# Fitting a nanobody to a helix-turn-helix protein

This site poses a problem of mixed chemistry. Its largely helical surface sets methionines, leucines and tyrosines among arginines and aspartates, so a binder must cover greasy side chains while accommodating charges of both signs. The target was a sigma factor-like helix-turn-helix DNA-binding protein from Catenibacterium, possibly just one domain of it, and the binder was a 118-residue nanobody. Nothing here was made or assayed, and all structures and binding effects are predictions.

Target sequence: MTTDEVREYLKSYKIYKDRIEYIDNKVLNVHSIQYNKVIGRTSEPKSQNDYIMMKEECKKEMENIRNTINRVTTLKYRMALYYRYVDGLTEYDIADIMGMALRTIQRYEYKGIEELANILE

Starting nanobody: QVQLVESGGGLVQPGGSLRLSCVDSRSLSGYTLPNWYRQAPGKERELVAALELDGEPNYADSVKGRFTISRDNAKNTVYLQMRDLKPEDTAVYYCNLYDKRLRILYPWGQGTQVTVSS

The two are predicted to dock like this:
Amino acid sequence: MTTDEVREYLKSYKIYKDRIEYIDNKVLNVHSIQYNKVIGRTSEPKSQNDYIMMKEECKKEMENIRNTINRVTTLKYRMALYYRYVDGLTEYDIADIMGMALRTIQRYEYKGIEELANILE
Amino acid sequence: QVQLVESGGGLVQPGGSLRLSCVDSRSLSGYTLPNWYRQAPGKERELVAALELDGEPNYADSVKGRFTISRDNAKNTVYLQMRDLKPEDTAVYYCNLYDKRLRILYPWGQGTQVTVSS
């Protein structure tokens, strides 16, 4: 894979996480409104099952991304990617945590992505 | 706000074990990212172990299989269990905490000395 393709793959972690949060809010919001408003209207087990299945798919993809990052052998590169893509920290926060300059954190991220690009060919 | 105290260091023979503790005077949360670092004389501080928000531990290759990071939220404590200690593990060990929700790094404690020698 190219480094750009790896970067986009790692970015998808947040997309899946946000999708789970949307599903949780939509199911809660829809269920709450429909129950209060309509007497005798059946709740949709099929619609609820669709949301459950979608969440499980998101969780599986998030696990795959974490396992991919775990293939980075150098701890400081691996942790920079975890902080950035799994924990959702800004590069500034990562620089503070690791006690490094911002450019150093950006280099760690690039080195970690480069390792993955070579592995994931 | 966060008062970090590292403890549990000491003098130990090669092959020995120690458990380091990092105590937070406030409550640990699911948003807290604990890290253990060490600094040997004349060397730069290096990351040794980290615990992610999802509970996934990460270790430097030099300590993998010998060191275990863990947390006990009931005691507001992060641990570093060290087994099969070697002379090259001799260092001052430090803990820091990053609270992701507040976006605050709580500074390094004073450290605890680990010395491995016969």
């Amino acid at each position: 894979m190219t480094t750009d393709e790896v970067r986009e793959y790692l970015k998808s972690y947040k997309i899946y996480k946000d999708r789970i949060e949307y599903i949780d809010n939509k199911v809660l919001n829809v269920h709450s409104i429909q129950y209060n408003k309509v007497i005798g209207r059946t709740s949709e087990p099929k619609s609820q099952n669709d949301y459950i299945m979608m969440k499980e798919e998101c969780k599986k993809e998030m696990e795959n991304i974490r396992n991919t990052i775990n293939r980075v052998t150098t701890l400081k590169y691996r942790m920079a990617l975890y902080y950035r893509y799994v924990d959702g920290l800004t590069e500034y926060d990562i620089a503070d945590i690791m006690g490094m300059a911002l450019r150093t954190i950006q280099r760690y991220e690039y080195k970690g992505i480069e390792e993955l690009a070579n592995i994931l060919e | 706000q966060v008062q970090l105290v590292e403890s549990g260091g000491g003098l130990v023979q090669p092959g020995g074990s120690l458990r380091l503790s990092c105590v937070d005077s406030r409550s640990l949360s699911g948003y807290t990212l604990p890290n253990w670092y060490r600094q040997a004389p004349g060397k730069e501080r290096e990351l040794v172990a980290a615990l992610e928000l999802d509970g996934e531990p990460n270790y430097a290759d030099s300590v993998k299989g010998r060191f275990t990071i863990s947390r006990d939220n009931a005691k507001n404590t992060v641990y570093l269990q060290m087994r099969d200690l070697k002379p090259e593990d001799t260092a001052v060990y430090y803990c820091n905490l990053y609270d992701k929700r507040l976006r605050i790094l709580y500074p390094w404690g004073q450290g605890t000395q680990v010395t491995v020698s016969s």

Numbering is sequential along each chain and follows no antibody scheme. Initially, the nanobody's CDR2 lay along target R66, R78, M79, Y82 and D87, while CDR3 met L89, D93 and I97. CDR1 reached target Y83, and the framework touched L75, M79 and I97. Every swap below was made in the nanobody, on the current lead, meaning the best design so far.

## 1. L33G and L105A

L33 in CDR1 rested against target Y83, D87 and L89, while L105 in CDR3 only grazed target D96 and I97. Predicted affinity rose with both shortened, and this mutant became the current lead.

G33 made no lasting contact, but A105 settled against D96. Binder L51 gained a backbone hydrogen bond to target Y83, and E52 a salt bridge to R66. Binder Y37 moved its hydrogen bond from the backbone of I97 to that of M98, and Y98 left L89. Removing bulk may have let the nanobody reseat, though neither swap can be credited alone.

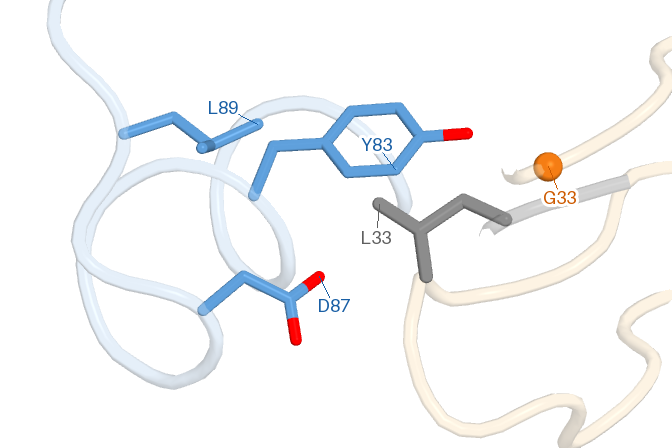
L33G beside target Y83, D87 and L89, with the old side chain gray, the new one orange and target residues blue. Only one of the repeated predictions is pictured each time, with dashes for its possible hydrogen bonds; only those that persist from model to model count as bonds in the text.

## 2. E56D

E56 in CDR2 just brushed target R66. Shortening it made predicted affinity fall sharply, and the model could no longer place the nanobody reliably. The charge was unchanged, so reach or loop shape may have mattered, but so faint a contact hardly explains the loss.

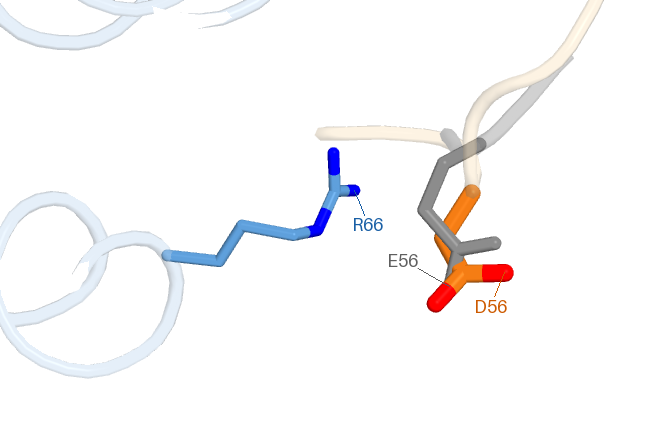
E56D laid onto the earlier design's pose, near target R66.

## 3. D54G and R103Q

Both old residues formed salt bridges, D54 in CDR2 with target R66 and R103 in CDR3 with target D93. Predicted affinity fell, and the binding mode became uncertain. Neither replacement is charged, so lost ion pairing is a plausible cause, with each swap's share unknown.

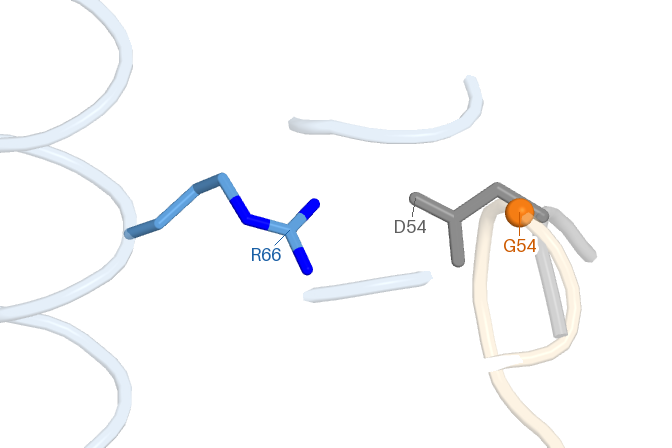
D54G superimposed on the earlier design's pose, near target R66.

## 4. L53I and K100N

L53 in CDR2 lay against target D87 and L89 and hydrogen-bonded to D87 through its backbone. K100 in CDR3 also touched L89. The pair brought a large fall in predicted affinity, with no dependable docking. Isoleucine branches close to the backbone and asparagine lacks lysine's long aliphatic stem, so either could have spoiled the fit around L89.

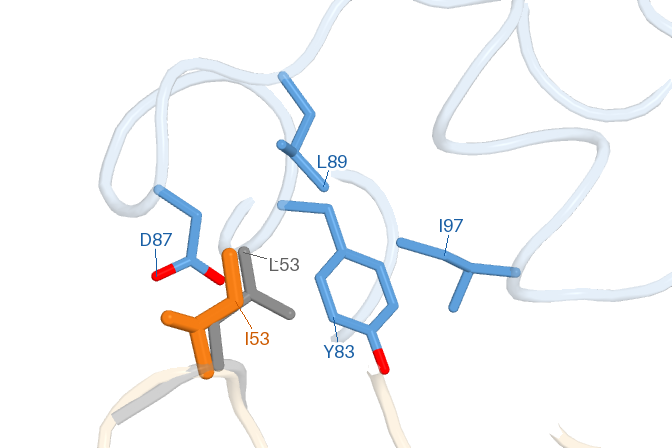
L53I laid onto the earlier design's pose, with target Y83, D87, L89 and I97.

## 5. A50G

The methyl group of A50 in CDR2 sat against target M79. Without it, predicted affinity fell steeply and no convincing complex emerged. Glycine probably left a gap beside the methionine, and may also have loosened the strand leading into the loop.

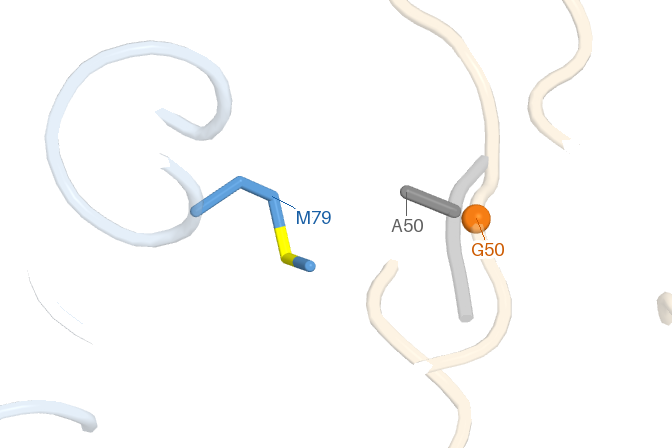
A50G overlaid on the earlier design's pose, beside target M79.

## 6. Y98W

Y98 in CDR3 hydrogen-bonded to target D93 and leaned on D96 and I97. With tryptophan there, predicted affinity rose, and the swap was kept.

The hydrogen bond was gone, but W98 lay against D93, D96 and I97 together. The broader ring seems to have covered this stretch of helix well enough to outweigh the lost bond.

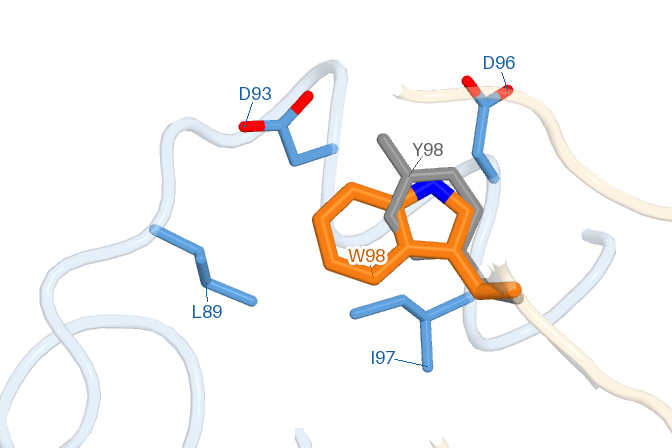
Y98W among target L89, D93, D96 and I97.

## 7. L51E and E52M

In CDR2, L51 made a backbone hydrogen bond to target Y83. E52 paired with target R66 and touched Y82, but also sat near the like charge of D87. This mutant raised predicted affinity and took over as the current lead.

E51 kept the backbone bond, while M52 gave up the salt bridge and nestled against Y82 and V86. Exchanging a partly repelled charge for hydrophobic contact is the likely benefit, although the swaps were not separated.

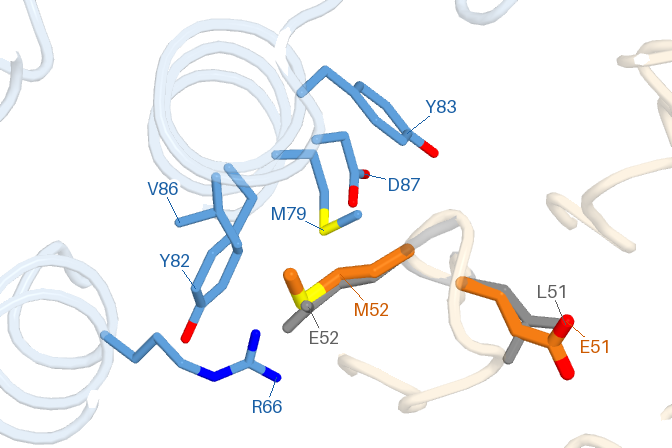
L51E and E52M near target R66, Y82, Y83, V86 and D87.

## 8. D54G and N96S

D54 still formed its salt bridge with target R66, and binder N96 in CDR3 lightly touched target D96 and I97. Predicted affinity fell.

G54 only skimmed D87, S96 only skimmed I97, and binder W98 lost contact with target D96. Both mutants containing D54G had lost ground, which suggests that the bridge mattered, but each carried another swap.

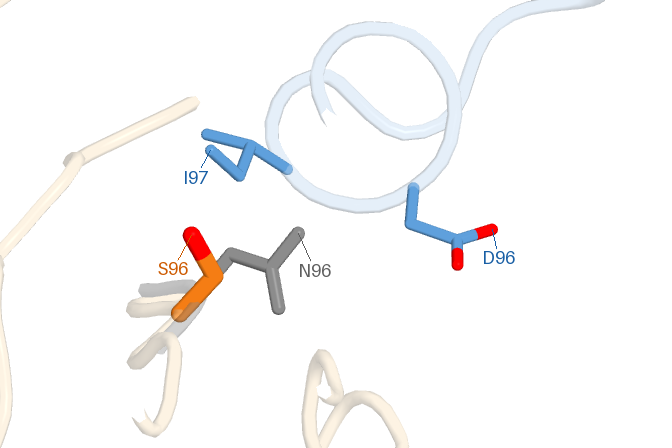
N96S beside target D96 and I97.

## 9. P57A

P57 in CDR2 had no persistent contact with the target. Replacing it produced a large fall in predicted affinity. A57 made no lasting contact either, so contacts cannot explain the result. Proline restricts the backbone and may have held the neighboring E56 and N58 in position.

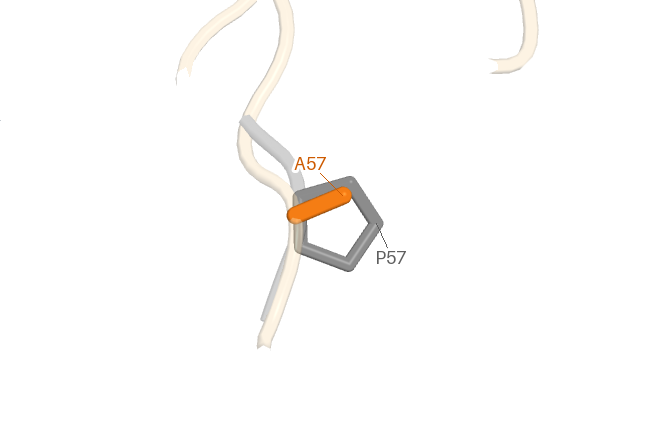
P57A, with no target residue close enough to be drawn.

## 10. Y59L and A105Q

Y59 in CDR2 hydrogen-bonded through its backbone to target R78, and A105 rested on target D96. Together the swaps lowered predicted affinity.

L59 kept the bond, and Q105 stayed on D96, adding a hydrogen bond to its backbone. Binder N58 reached target L75, but binder K64 came close to R78. That repulsion, or the loss of the tyrosine ring, may have outweighed the gains.

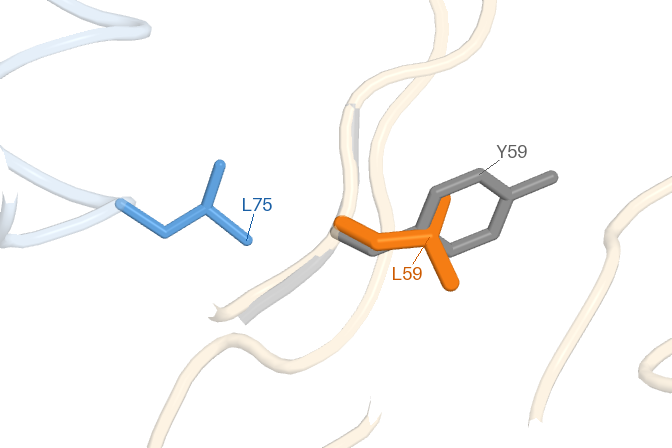
Y59L near target L75.

## 11. E56D and W98E

By now E56 formed a salt bridge with target R66, while W98 covered target L89, D93, D96 and I97. Predicted affinity fell heavily, and the nanobody's placement was unresolved. A glutamate beside target aspartates should be repelled, but E56D had already been damaging alone, so the cost of W98E is uncertain.

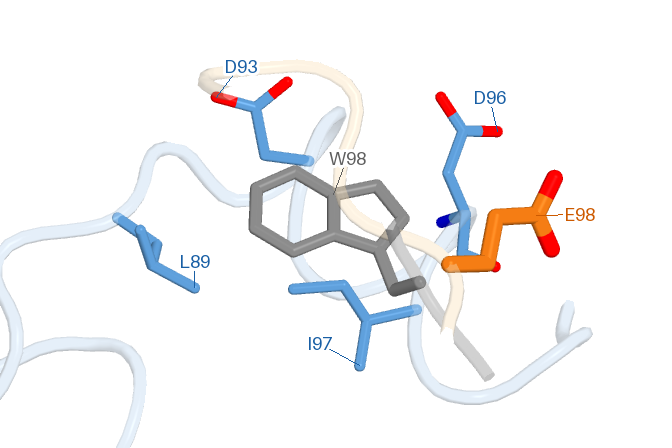
W98E among target L89, D93, D96 and I97.

## 12. Y59G and N96S

Y59 held its backbone bond to target R78, and binder N96 made glancing contact with target D96 and I97. The fall in predicted affinity was large, leaving no trustworthy pose. Glycine can make the same backbone bond, so the tyrosine may have been supporting the loop, though N96S could share the blame.

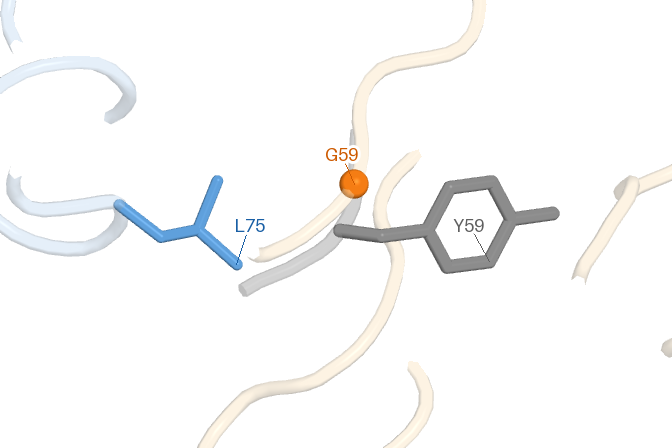
Y59G near target L75.

## 13. G33I and R103K

G33 in CDR1 had no stable partner, and R103 formed a salt bridge with target D93. Predicted affinity rose, and both swaps passed into the current lead.

I33 lightly touched target Y83 and I97, while K103 kept the bridge and also lay snugly against D93. Lysine may have fitted better, or isoleucine may have filled space differently from the original leucine. The pair cannot distinguish these possibilities.

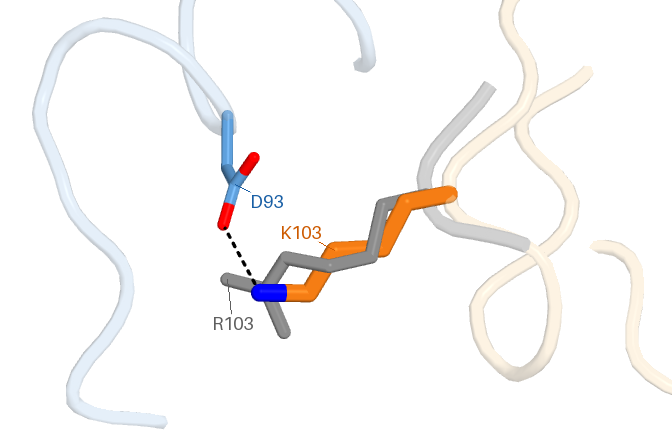
R103K beside target D93.

## 14. L53F

L53 still touched target D87 and L89, with its backbone bonded to D87. Phenylalanine sent predicted affinity sharply down.

F53 nevertheless kept those contacts and reached I97, and binder N35 gained a hydrogen bond to the I97 backbone. The contacts do not account for the fall. With the earlier L53I mutant, it hints that leucine's particular shape suited this spot.

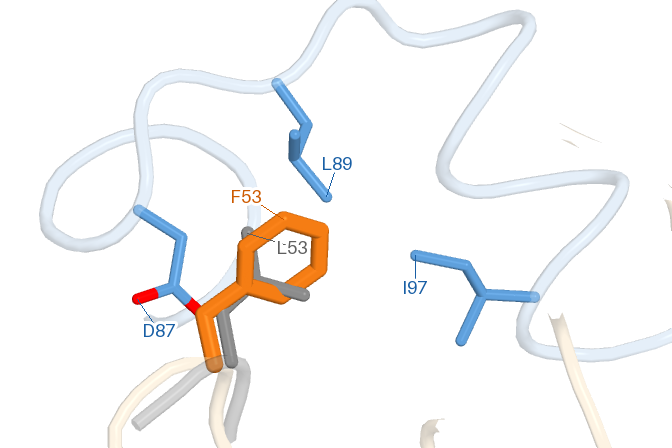
L53F against target D87, L89 and I97.

## 15. E51F and N58L

In CDR2, E51 made the backbone bond to target Y83, while N58 hydrogen-bonded to target R78 and touched M79 and Y82. Predicted affinity fell a long way.

F51 merely grazed Y83. L58 touched L75, R78 and M79, but its side chain could not hydrogen-bond. Binder M52 and D54 found new contacts, while N35 lost its bond to target Y83, Y37 left M100 and L47 left K76. The added hydrophobic contact apparently did not repay the lost polar anchors.

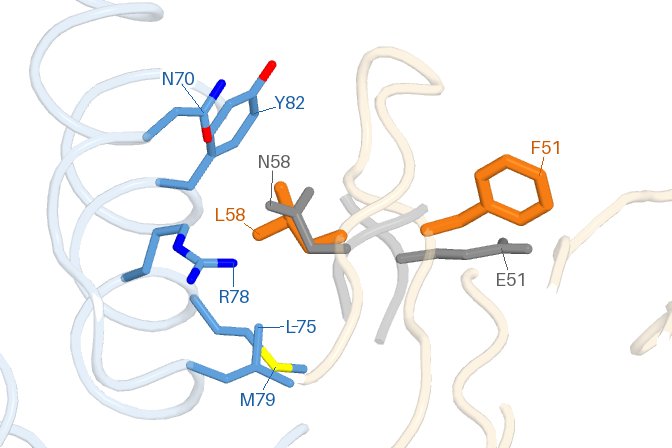
E51F and N58L near target L75, R78, M79 and Y82.

## 16. M52K

M52 lay against target Y82 and V86. With lysine in its place, predicted affinity fell.

K52 kept Y82 but lost V86. Binder N58 shifted from Y82 to L75, and N35 bonded to the backbone of target I97. Since the earlier glutamate also belonged to a lower-ranked design, this position seems to prefer a neutral, greasy side chain to either charge.

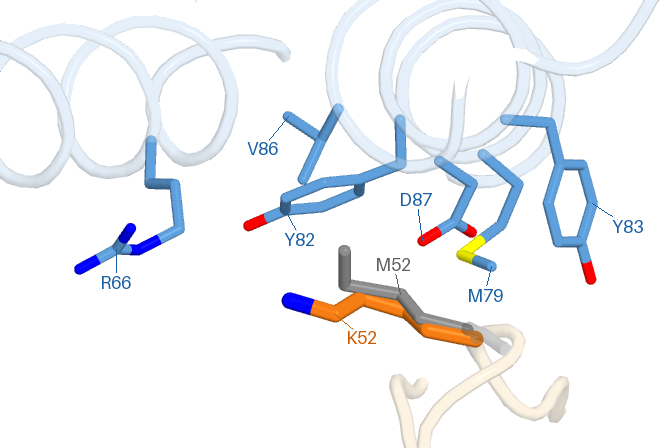
M52K near target R66, Y82, V86 and D87.

## 17. W98F

W98 spanned target D93, D96 and I97. The smaller ring lowered predicted affinity.

F98 retained D96 and I97 but no longer reached D93, and binder K103 lost its close fit against that aspartate. Tryptophan had now outperformed both tyrosine and phenylalanine, probably through its greater area.

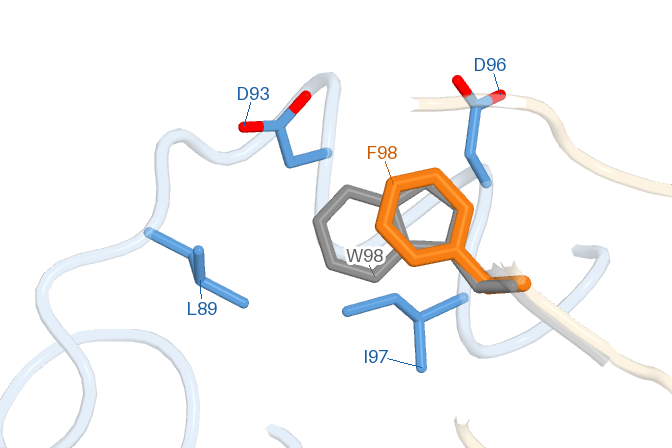
W98F among target L89, D93, D96 and I97.

## 18. A105P

A105 in CDR3 sat against target D96. Predicted affinity was essentially unchanged, and the current lead kept its alanine. P105 made the same contact, suggesting that either compact side chain could serve.

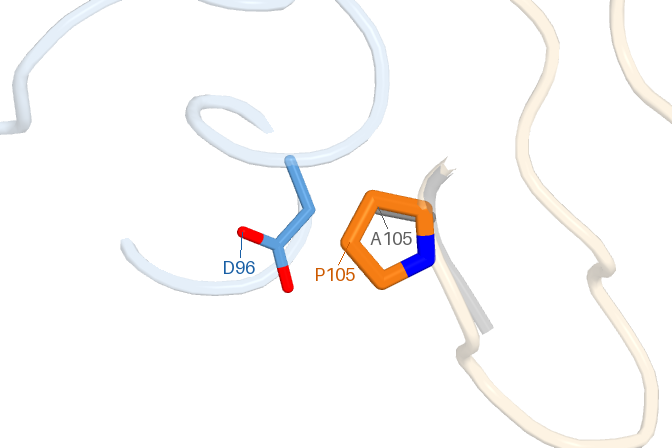
A105P beside target D96.

## The resulting design

The best design was mutant 13, carrying L33I, L51E, E52M, Y98W, R103K and L105A. Its predicted affinity was far above the starting nanobody's, and its interface was modelled with confidence.

Final nanobody: QVQLVESGGGLVQPGGSLRLSCVDSRSLSGYTIPNWYRQAPGKERELVAAEMLDGEPNYADSVKGRFTISRDNAKNTVYLQMRDLKPEDTAVYYCNLWDKRLKIAYPWGQGTQVTVSS

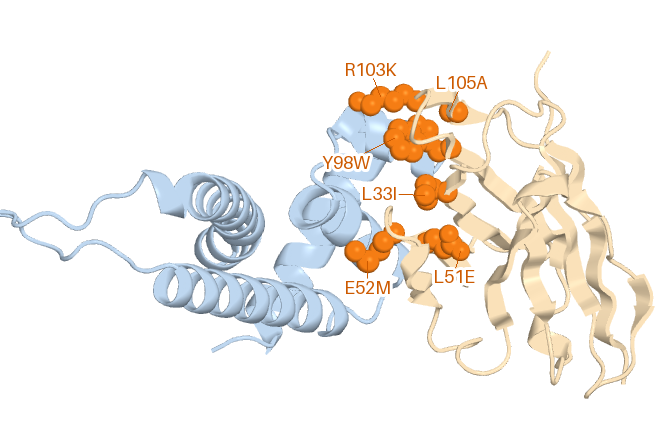
The whole final complex, with the target pale blue, the binder pale orange and side chains that differ from the start as orange spheres.

## What this target wants

The predictions favor closely fitted nonpolar side chains in CDR2: alanine at 50 against target M79, methionine at 52 against Y82 and V86, and leucine at 53 against D87 and L89. In CDR3 they favor tryptophan at 98 across target D93, D96 and I97, and probably a compact residue at 105. Framework Y37, L47, A60 and W108 extended the interface over target L75, K76, M79 and M98 to M100, but were never varied.

The favored designs also matched charges, with binder D54 and E56 facing target R66, and binder K103 facing D93. Binder N58 and the backbone of 59 hydrogen-bonded to target R78, while N35 and the backbone of 51 did so to Y83. Several of these preferences rest on paired swaps and remain tentative.

The predictions argue against charge at 52, glycine at 50, a shorter acid at 56, phenylalanine at 53 and smaller rings at 98. They also favor preserving P57, and probably Y59, whose side chains may shape CDR2. Extra contacts alone were no guarantee of higher predicted affinity.